# Reading a nanobody interface with a DUF2294 family protein

The starting design is a 122-residue nanobody directed at a DUF2294 family protein from an Actinomycetota bacterium.

Target sequence: MPTDQVHLRGGELNAALASAVVGIYRTHLGRGPSSACTLHNDDVVTVVMREVMTNAERSLAISGSGPDVSNMRRLFQDTMETDFRVAVERLTDRKVVAFISGNSVNPDVAVETFILDAAL

Starting nanobody: EVQLQASGGGFVQPGGSLRLSCAASGATFRVIMNGWFRQAPGKEREFVSAIFPRIPGPHYYADSVKGRFTISRDNSKNTVYLQMNSLRAEDTATYYCAWDVVDDDGDDKLYWGQGTQVTVSS

The two are predicted to dock like this:
Amino acid sequence: MPTDQVHLRGGELNAALASAVVGIYRTHLGRGPSSACTLHNDDVVTVVMREVMTNAERSLAISGSGPDVSNMRRLFQDTMETDFRVAVERLTDRKVVAFISGNSVNPDVAVETFILDAAL
Amino acid sequence: EVQLQASGGGFVQPGGSLRLSCAASGATFRVIMNGWFRQAPGKEREFVSAIFPRIPGPHYYADSVKGRFTISRDNSKNTVYLQMNSLRAEDTATYYCAWDVVDDDGDDKLYWGQGTQVTVSS
């Protein structure tokens, strides 16, 4: 696509990043979060997702397997890393130099943070 | 609509083995978890093991069963197994299979089988 939107900015860029990350979650999980929002400043992009846990994961957490859910989410985020990097680099026209994932079981929140090689 | 049939329970001596099966019927093409749980009388239901079919890598086990139990899936039979080795009295429980399935609206629902009894006793 020689006419890719390499110059998305502000709110349009945030929406595109959120949509890409949500889409990657859906591809790998078969389900996406209830909501996602993107923040970016300088060389940092963070996508925050809420209600990412499945009913199975909630059941494990209630059964005292919260650490297992956290470990599973981390491994899960690792498997998505390549897809995340490709999407973020394409949308920002930058290289991702660091990728940091986080998750919380209670409250049900996941974050994907990307450090870029240059400010947006 | 998913219906789960768990089977394979029984009586076994300590140190013995059993294999549980959980077969699904109905349209189940967006499965995101196949799991086993157990509940002993007077205790809370607890996690035993799970497969997340859309994630490559290892399957999941509760610490209490790790190294003794093995979960596996036969996609052609839409069936999940739990191989239980080196059974102990503390493994005595009703074992339930549970499958998490995503519908077309993107919502997941956790379906439960009726359970199969495992009794480990001398």

Numbering is sequential along each chain and follows no antibody scheme. Structures and outcomes here are all computed, so every statement about binding is a prediction, not a measurement.

The binder's CDR3 lies against target Gly30, Arg31 and Thr54 to Ala56, where loops meet helices. Its CDR1 touches target Leu29, Gly30, Thr54 and Ala56, while CDR2 reaches Thr27, Met72 and Phe76. Aromatic residues of the binder's framework rest on target Leu60, Met72 and Leu75.

Each mutant carries substitutions in the binder and is compared with the working design, the best one so far.

## 1. p.Asp108Tyr

Q: Asp108 in CDR3 forms a salt bridge with target Arg31, hydrogen-bonds to Asn55 and touches Thr54. What does p.Asp108Tyr do?

A: Predicted binding is reduced, and the starting design stays. The mutant has no reliable pose. A bulky, neutral ring cannot make the salt bridge and probably fits poorly among these polar groups.

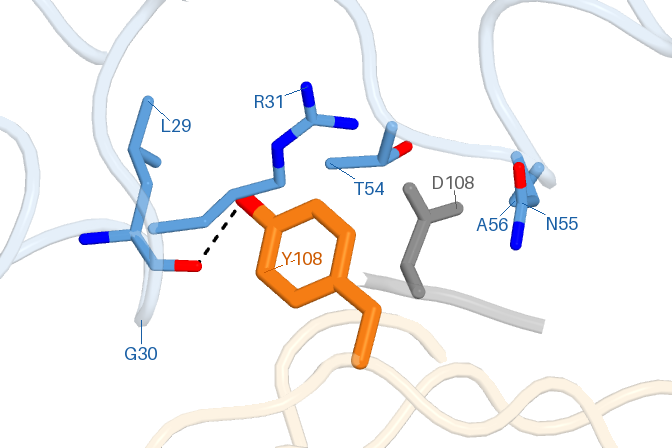
Position 108 with p.Asp108Tyr near target Arg31, Thr54 and Asn55, with the old side chain gray, the new one orange and target residues blue. Each close-up shows one of several predicted models, with close polar atoms joined by dashes; some don't hold up in repeat predictions, and the text doesn't count them.

## 2. p.Ile55Asn and p.Asp108Thr

Q: Ile55 in CDR2 rests on target Phe76, and Asp108 engages Arg31 and Asn55. How does p.Ile55Asn with p.Asp108Thr fare?

A: This is a poorer predicted binder, so neither substitution is kept. Its placement is uncertain. The loss of a hydrophobic contact, a charge pair or both could be responsible.

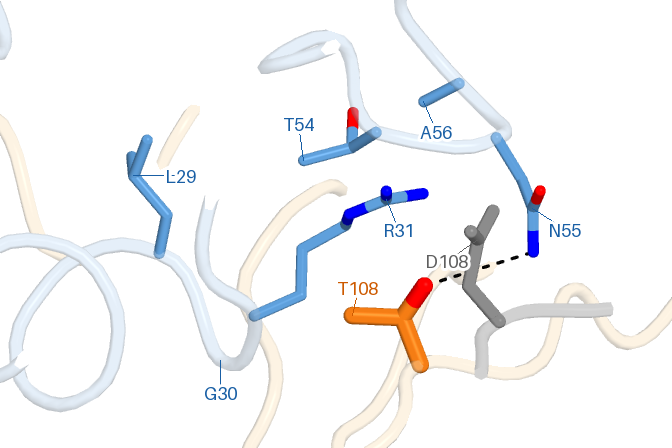
The p.Asp108Thr substitution beside target Arg31, Thr54 and Asn55.

## 3. p.Leu110Ile

Q: Leu110 in CDR3 leans on target Asn55 and Ala56. What follows from p.Leu110Ile?

A: Predicted binding is reduced and leucine stays. No dependable complex emerges. Isoleucine is the same size but branches nearer the backbone, which suggests that shape matters against this helix.

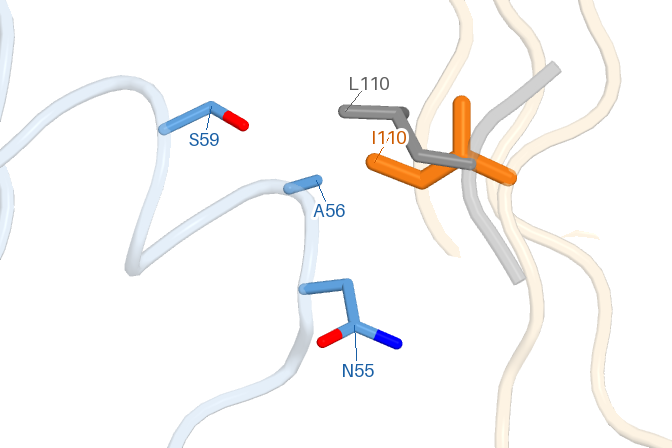
The p.Leu110Ile substitution near target Asn55, Ala56 and Ser59.

## 4. p.Phe52Met and p.Arg54Ser

Q: In CDR2, Phe52 touches target Met72, and Arg54 hydrogen-bonds to the backbone of Thr27. What happens with p.Phe52Met and p.Arg54Ser together?

A: Predicted binding is improved, and this becomes the working design. The pose shifts: Met52 reaches both target Met72 and Phe76, while Ser54 only grazes Phe76 and Thr79. Binder Arg30 now hydrogen-bonds to the backbone of target Thr27 and His28. Binder Ile55 gains target Leu75, though binder Leu110 loses Ala56.

Flexible methionine may settle better into the hydrophobic patch, and the small serine may make way for Arg30. Neither substitution can be credited alone.

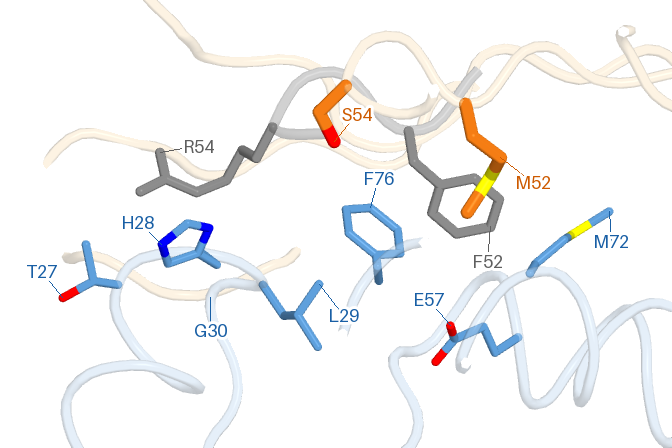
The p.Phe52Met and p.Arg54Ser substitutions with target Thr27, His28, Met72 and Phe76.

## 5. p.Asp108Gln

Q: Asp108 now has a backbone hydrogen bond with target Gly30 as well as its links to Arg31 and Asn55. What is the effect of p.Asp108Gln?

A: The mutant is a much poorer predicted binder, with no trustworthy pose, and is dropped. Glutamine can hydrogen-bond but is longer and uncharged, so polarity alone seems insufficient here.

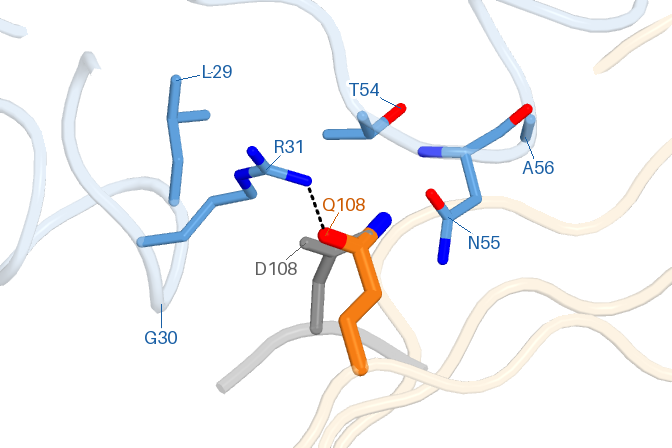
The p.Asp108Gln substitution near target Gly30, Arg31 and Asn55.

## 6. p.Asp100Asn

Q: Asp100 in CDR3 touches target Ala56 and hydrogen-bonds to its backbone. What does p.Asp100Asn change?

A: It gives a better predicted binder and joins the working design. Asn100 still touches Ala56 but hydrogen-bonds to target Thr54 instead. Elsewhere, binder Ile32 trades target Thr54 for Phe76, binder Phe37 gains Ser59, and binder Leu110 regains Ala56.

Asp100 had no salt bridge to offset the cost of shielding its charge from water. A neutral amide of similar size plausibly avoids that cost.

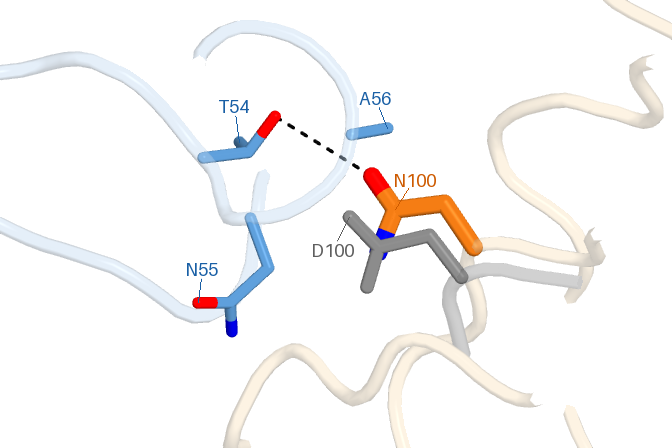
The p.Asp100Asn substitution beside target Thr54, Asn55 and Ala56.

## 7. p.Gly106Arg and p.Asp108Val

Q: Gly106 in CDR3 just brushes target Arg26 and Gly30, while Asp108 pairs with Arg31. What comes of p.Gly106Arg with p.Asp108Val?

A: Predicted binding is greatly reduced, and both are discarded. The binder cannot be placed reliably. Valine removes the salt bridge, and the added arginine may repel the target's arginines or restrict the loop, but these effects cannot be separated.

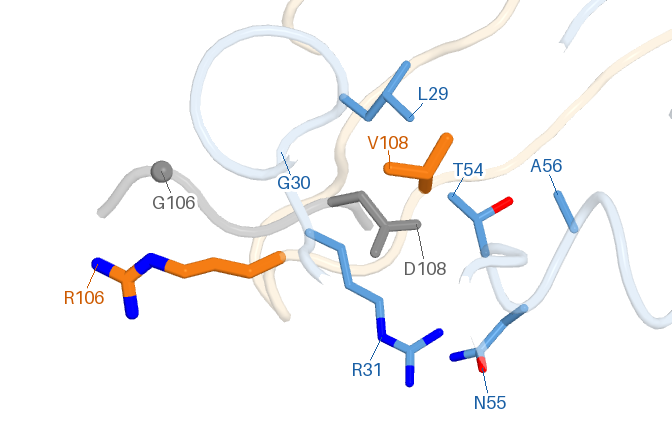
The p.Gly106Arg and p.Asp108Val substitutions with target Gly30, Arg31 and Asn55.

## 8. p.Ile55Leu

Q: Ile55 now contacts target Leu75, Phe76 and Thr79. How does p.Ile55Leu compare?

A: It makes a far poorer predicted binder, so isoleucine stays. Leu55 keeps Leu75 and Thr79 but misses Phe76. Binder Met52 also loses target Leu75, and binder Phe37 loses Ser59. Isoleucine's branching appears to fit this helix in a way that equal hydrophobic bulk does not.

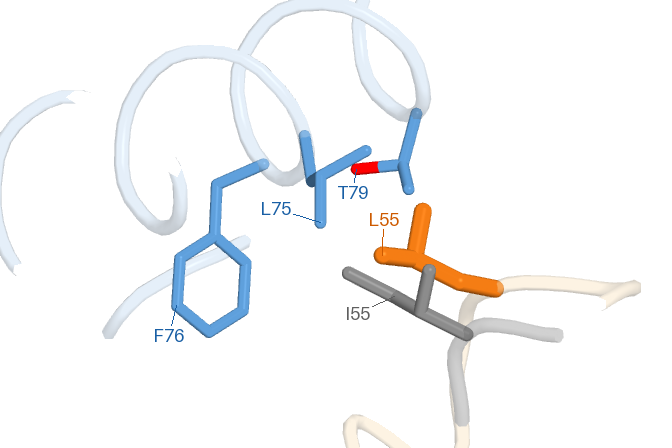
The p.Ile55Leu substitution with target Leu75, Phe76 and Thr79.

## 9. p.Ile32Trp and p.Ile55Phe

Q: Ile32 in CDR1 touches target Leu29 and Phe76, and Ile55 meets Leu75, Phe76 and Thr79. What do p.Ile32Trp and p.Ile55Phe do together?

A: Predicted binding is sharply reduced, and the working design stands. No convincing pose is found. Two large rings may crowd the space around target Phe76, although either alone might be the cause.

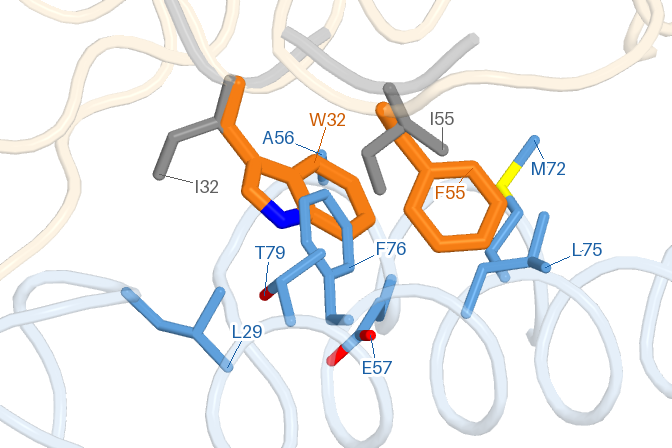
The p.Ile32Trp and p.Ile55Phe mutant laid onto the earlier pose, near target Leu29, Leu75 and Phe76.

## 10. p.Leu110Phe

Q: Leu110 rests on target Asn55 and Ala56. What is the result of p.Leu110Phe?

A: A much poorer predicted binder results, without a settled pose, and it is set aside. The ring is hydrophobic but may be too broad and rigid for the space leucine fills.

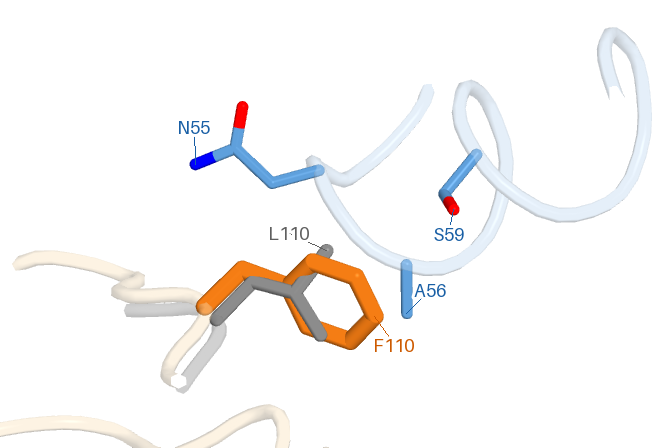
The p.Leu110Phe substitution near target Asn55, Ala56 and Ser59.

## 11. p.Arg30Ser and p.Leu110Pro

Q: Arg30 in CDR1 hydrogen-bonds to the backbone of target Thr27 and His28, and Leu110 touches Asn55 and Ala56. What about p.Arg30Ser with p.Leu110Pro?

A: Predicted binding is strongly reduced, and neither is carried forward. The pose is unresolved. Serine is probably too short to reach that backbone, and proline may distort CDR3, so the cause is ambiguous.

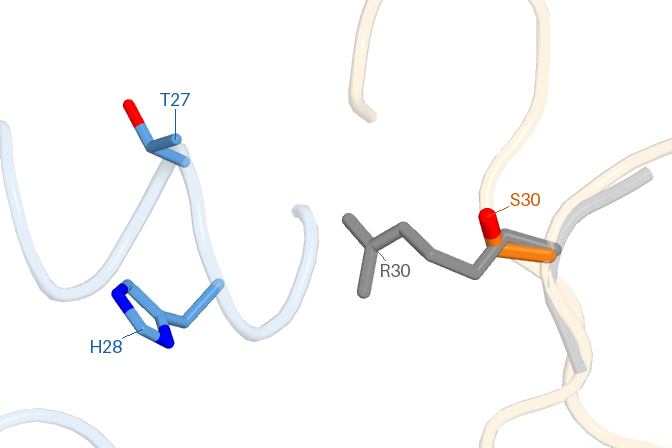
The p.Arg30Ser substitution near target Thr27 and His28, with the mutant laid onto the earlier pose.

## 12. p.Leu110Val

Q: Leu110 sits against target Asn55 and Ala56. How does the smaller side chain of p.Leu110Val fare?

A: This is a far poorer predicted binder, with no reliable placement, and leucine remains. Valine is shorter and, like isoleucine, branches next to the backbone. Taken together, the mutants suggest that the site needs both leucine's reach and its shape.

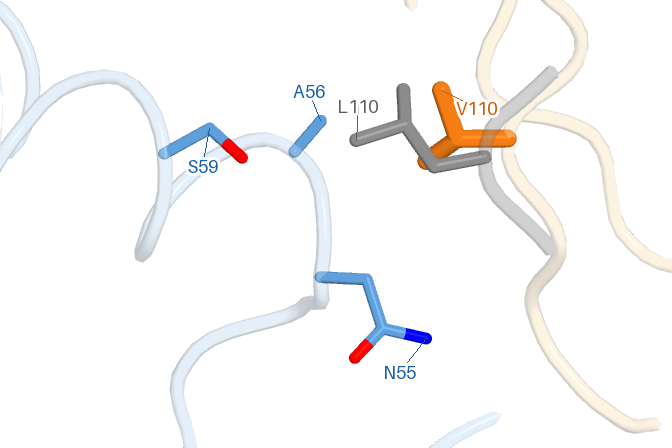
The p.Leu110Val substitution near target Asn55, Ala56 and Ser59.

## 13. p.Ile32Phe and p.Asp108Thr

Q: Ile32 contacts target Leu29 and Phe76, while Asp108 links Gly30, Arg31 and Asn55. What follows from p.Ile32Phe with p.Asp108Thr?

A: Predicted binding is greatly reduced, and the pair is dropped. No clear pose emerges. Every replacement of Asp108 has fared badly, so losing it could be explanation enough, leaving the effect of Phe32 unknown.

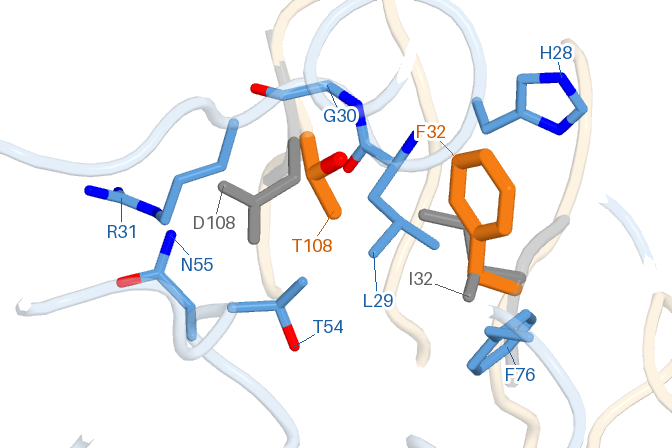
The p.Ile32Phe and p.Asp108Thr mutant laid onto the earlier pose, near target Leu29, Arg31, Asn55 and Phe76.

## 14. p.Met52Tyr

Q: Met52 now touches target Met72, Leu75 and Phe76. What does p.Met52Tyr do?

A: The mutant is a much poorer predicted binder, so methionine stays. Tyr52 keeps Met72 and Phe76 but loses Leu75, and binder Phe37 loses target Ser59. A rigid ring with a polar tip probably follows this hydrophobic surface less closely than a flexible chain.

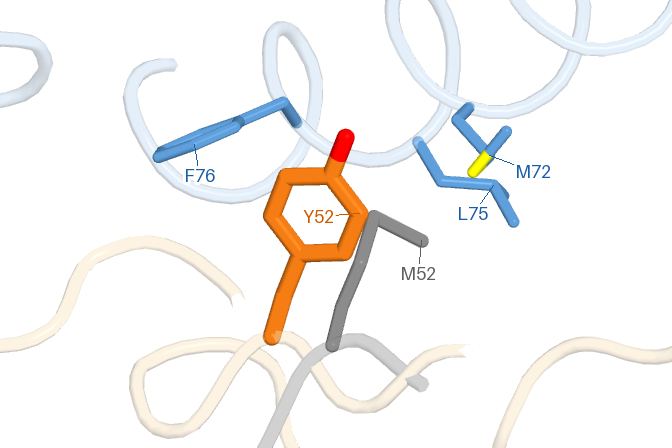
The p.Met52Tyr substitution with target Met72, Leu75 and Phe76.

## 15. p.Ile55Gln

Q: Ile55 lies on target Leu75, Phe76 and Thr79. What happens with p.Ile55Gln?

A: Predicted binding is heavily reduced, and isoleucine is retained. Gln55 makes no consistent target contact, and the pose moves. Binder Met33 swaps target Ala56 for Phe76, binder Phe47 swaps Leu60 for Asp68, and binder Phe37 loses Ser59. A polar amide likely has little to gain on this mostly nonpolar patch.

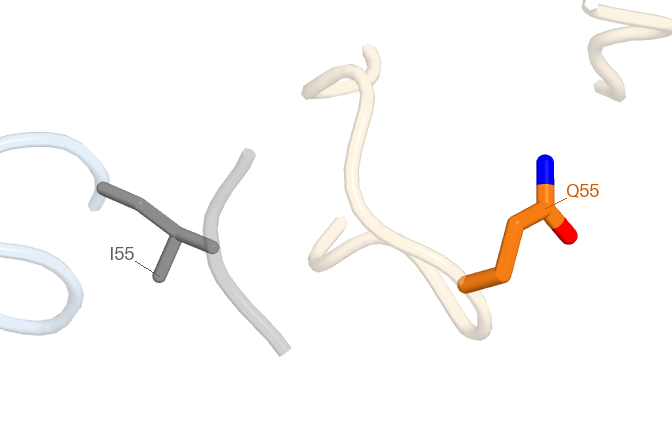
The p.Ile55Gln substitution with the old binder laid onto the new pose and no target residue close enough to draw.

## 16. p.Val102Ile

Q: Val102 in CDR3 touches target Leu29 and Gly30. What is the effect of p.Val102Ile?

A: Predicted binding is improved, and the substitution is kept. Ile102 touches the same residues, while binder Pro58 gains target Leu75. The extra carbon may fill space while preserving valine's branching, though the contacts do not establish why the mutant does better.

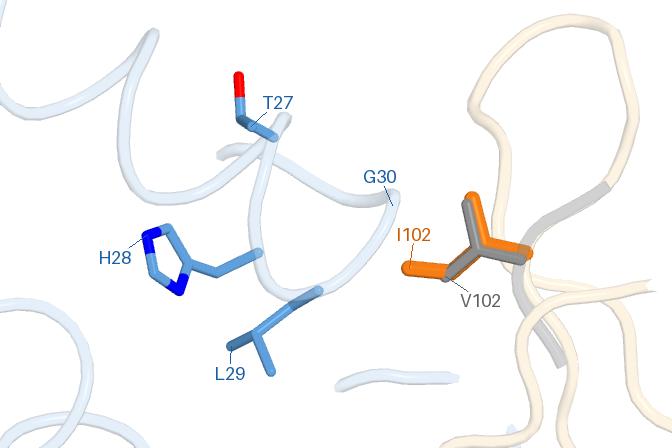
The p.Val102Ile substitution beside target Leu29 and Gly30.

## The resulting design

The best design combines p.Phe52Met, p.Arg54Ser, p.Asp100Asn and p.Val102Ile. It is a far better predicted binder than the start, with moderate confidence in its modelled interface.

Final nanobody: EVQLQASGGGFVQPGGSLRLSCAASGATFRVIMNGWFRQAPGKEREFVSAIMPSIPGPHYYADSVKGRFTISRDNSKNTVYLQMNSLRAEDTATYYCAWNVIDDDGDDKLYWGQGTQVTVSS

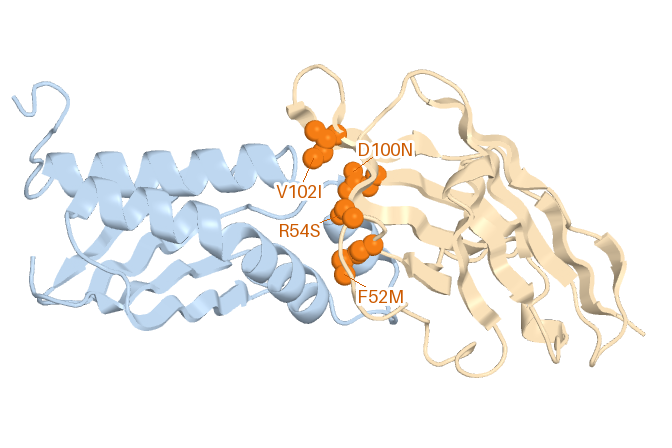
The whole final complex, with the target pale blue, the binder pale orange and side chains that differ from the start as orange spheres.

## What this target wants

Around target Gly30, Arg31 and Thr54 to Ala56, the predictions favor a precisely fitted CDR3. Binder position 108 prefers aspartate, which pairs with Arg31 and hydrogen-bonds to Asn55. Position 100, lacking a charged partner, prefers neutral asparagine, and position 110 prefers leucine to every alternative tried.

On target Met72, Leu75, Phe76 and Thr79, they favor nonpolar, nonaromatic side chains: methionine at binder position 52, introduced alongside Ser54, and isoleucine at 55. Isoleucine at 102 suits target Leu29 and Gly30.

Binder Arg30 bonds to the backbone of target Thr27 and His28, and binder Ile32 bridges Leu29 and Phe76, but neither is tested alone. Binder Met33, Phe37, Phe47, Pro58 and Tyr60 complete the modelled interface and are never varied.

The predictions argue against removing the charge at binder position 108, placing a polar group at 55, or introducing rings at 52 or 110. They also warn against treating leucine and isoleucine as interchangeable, since that swap reduces predicted binding at both 55 and 110.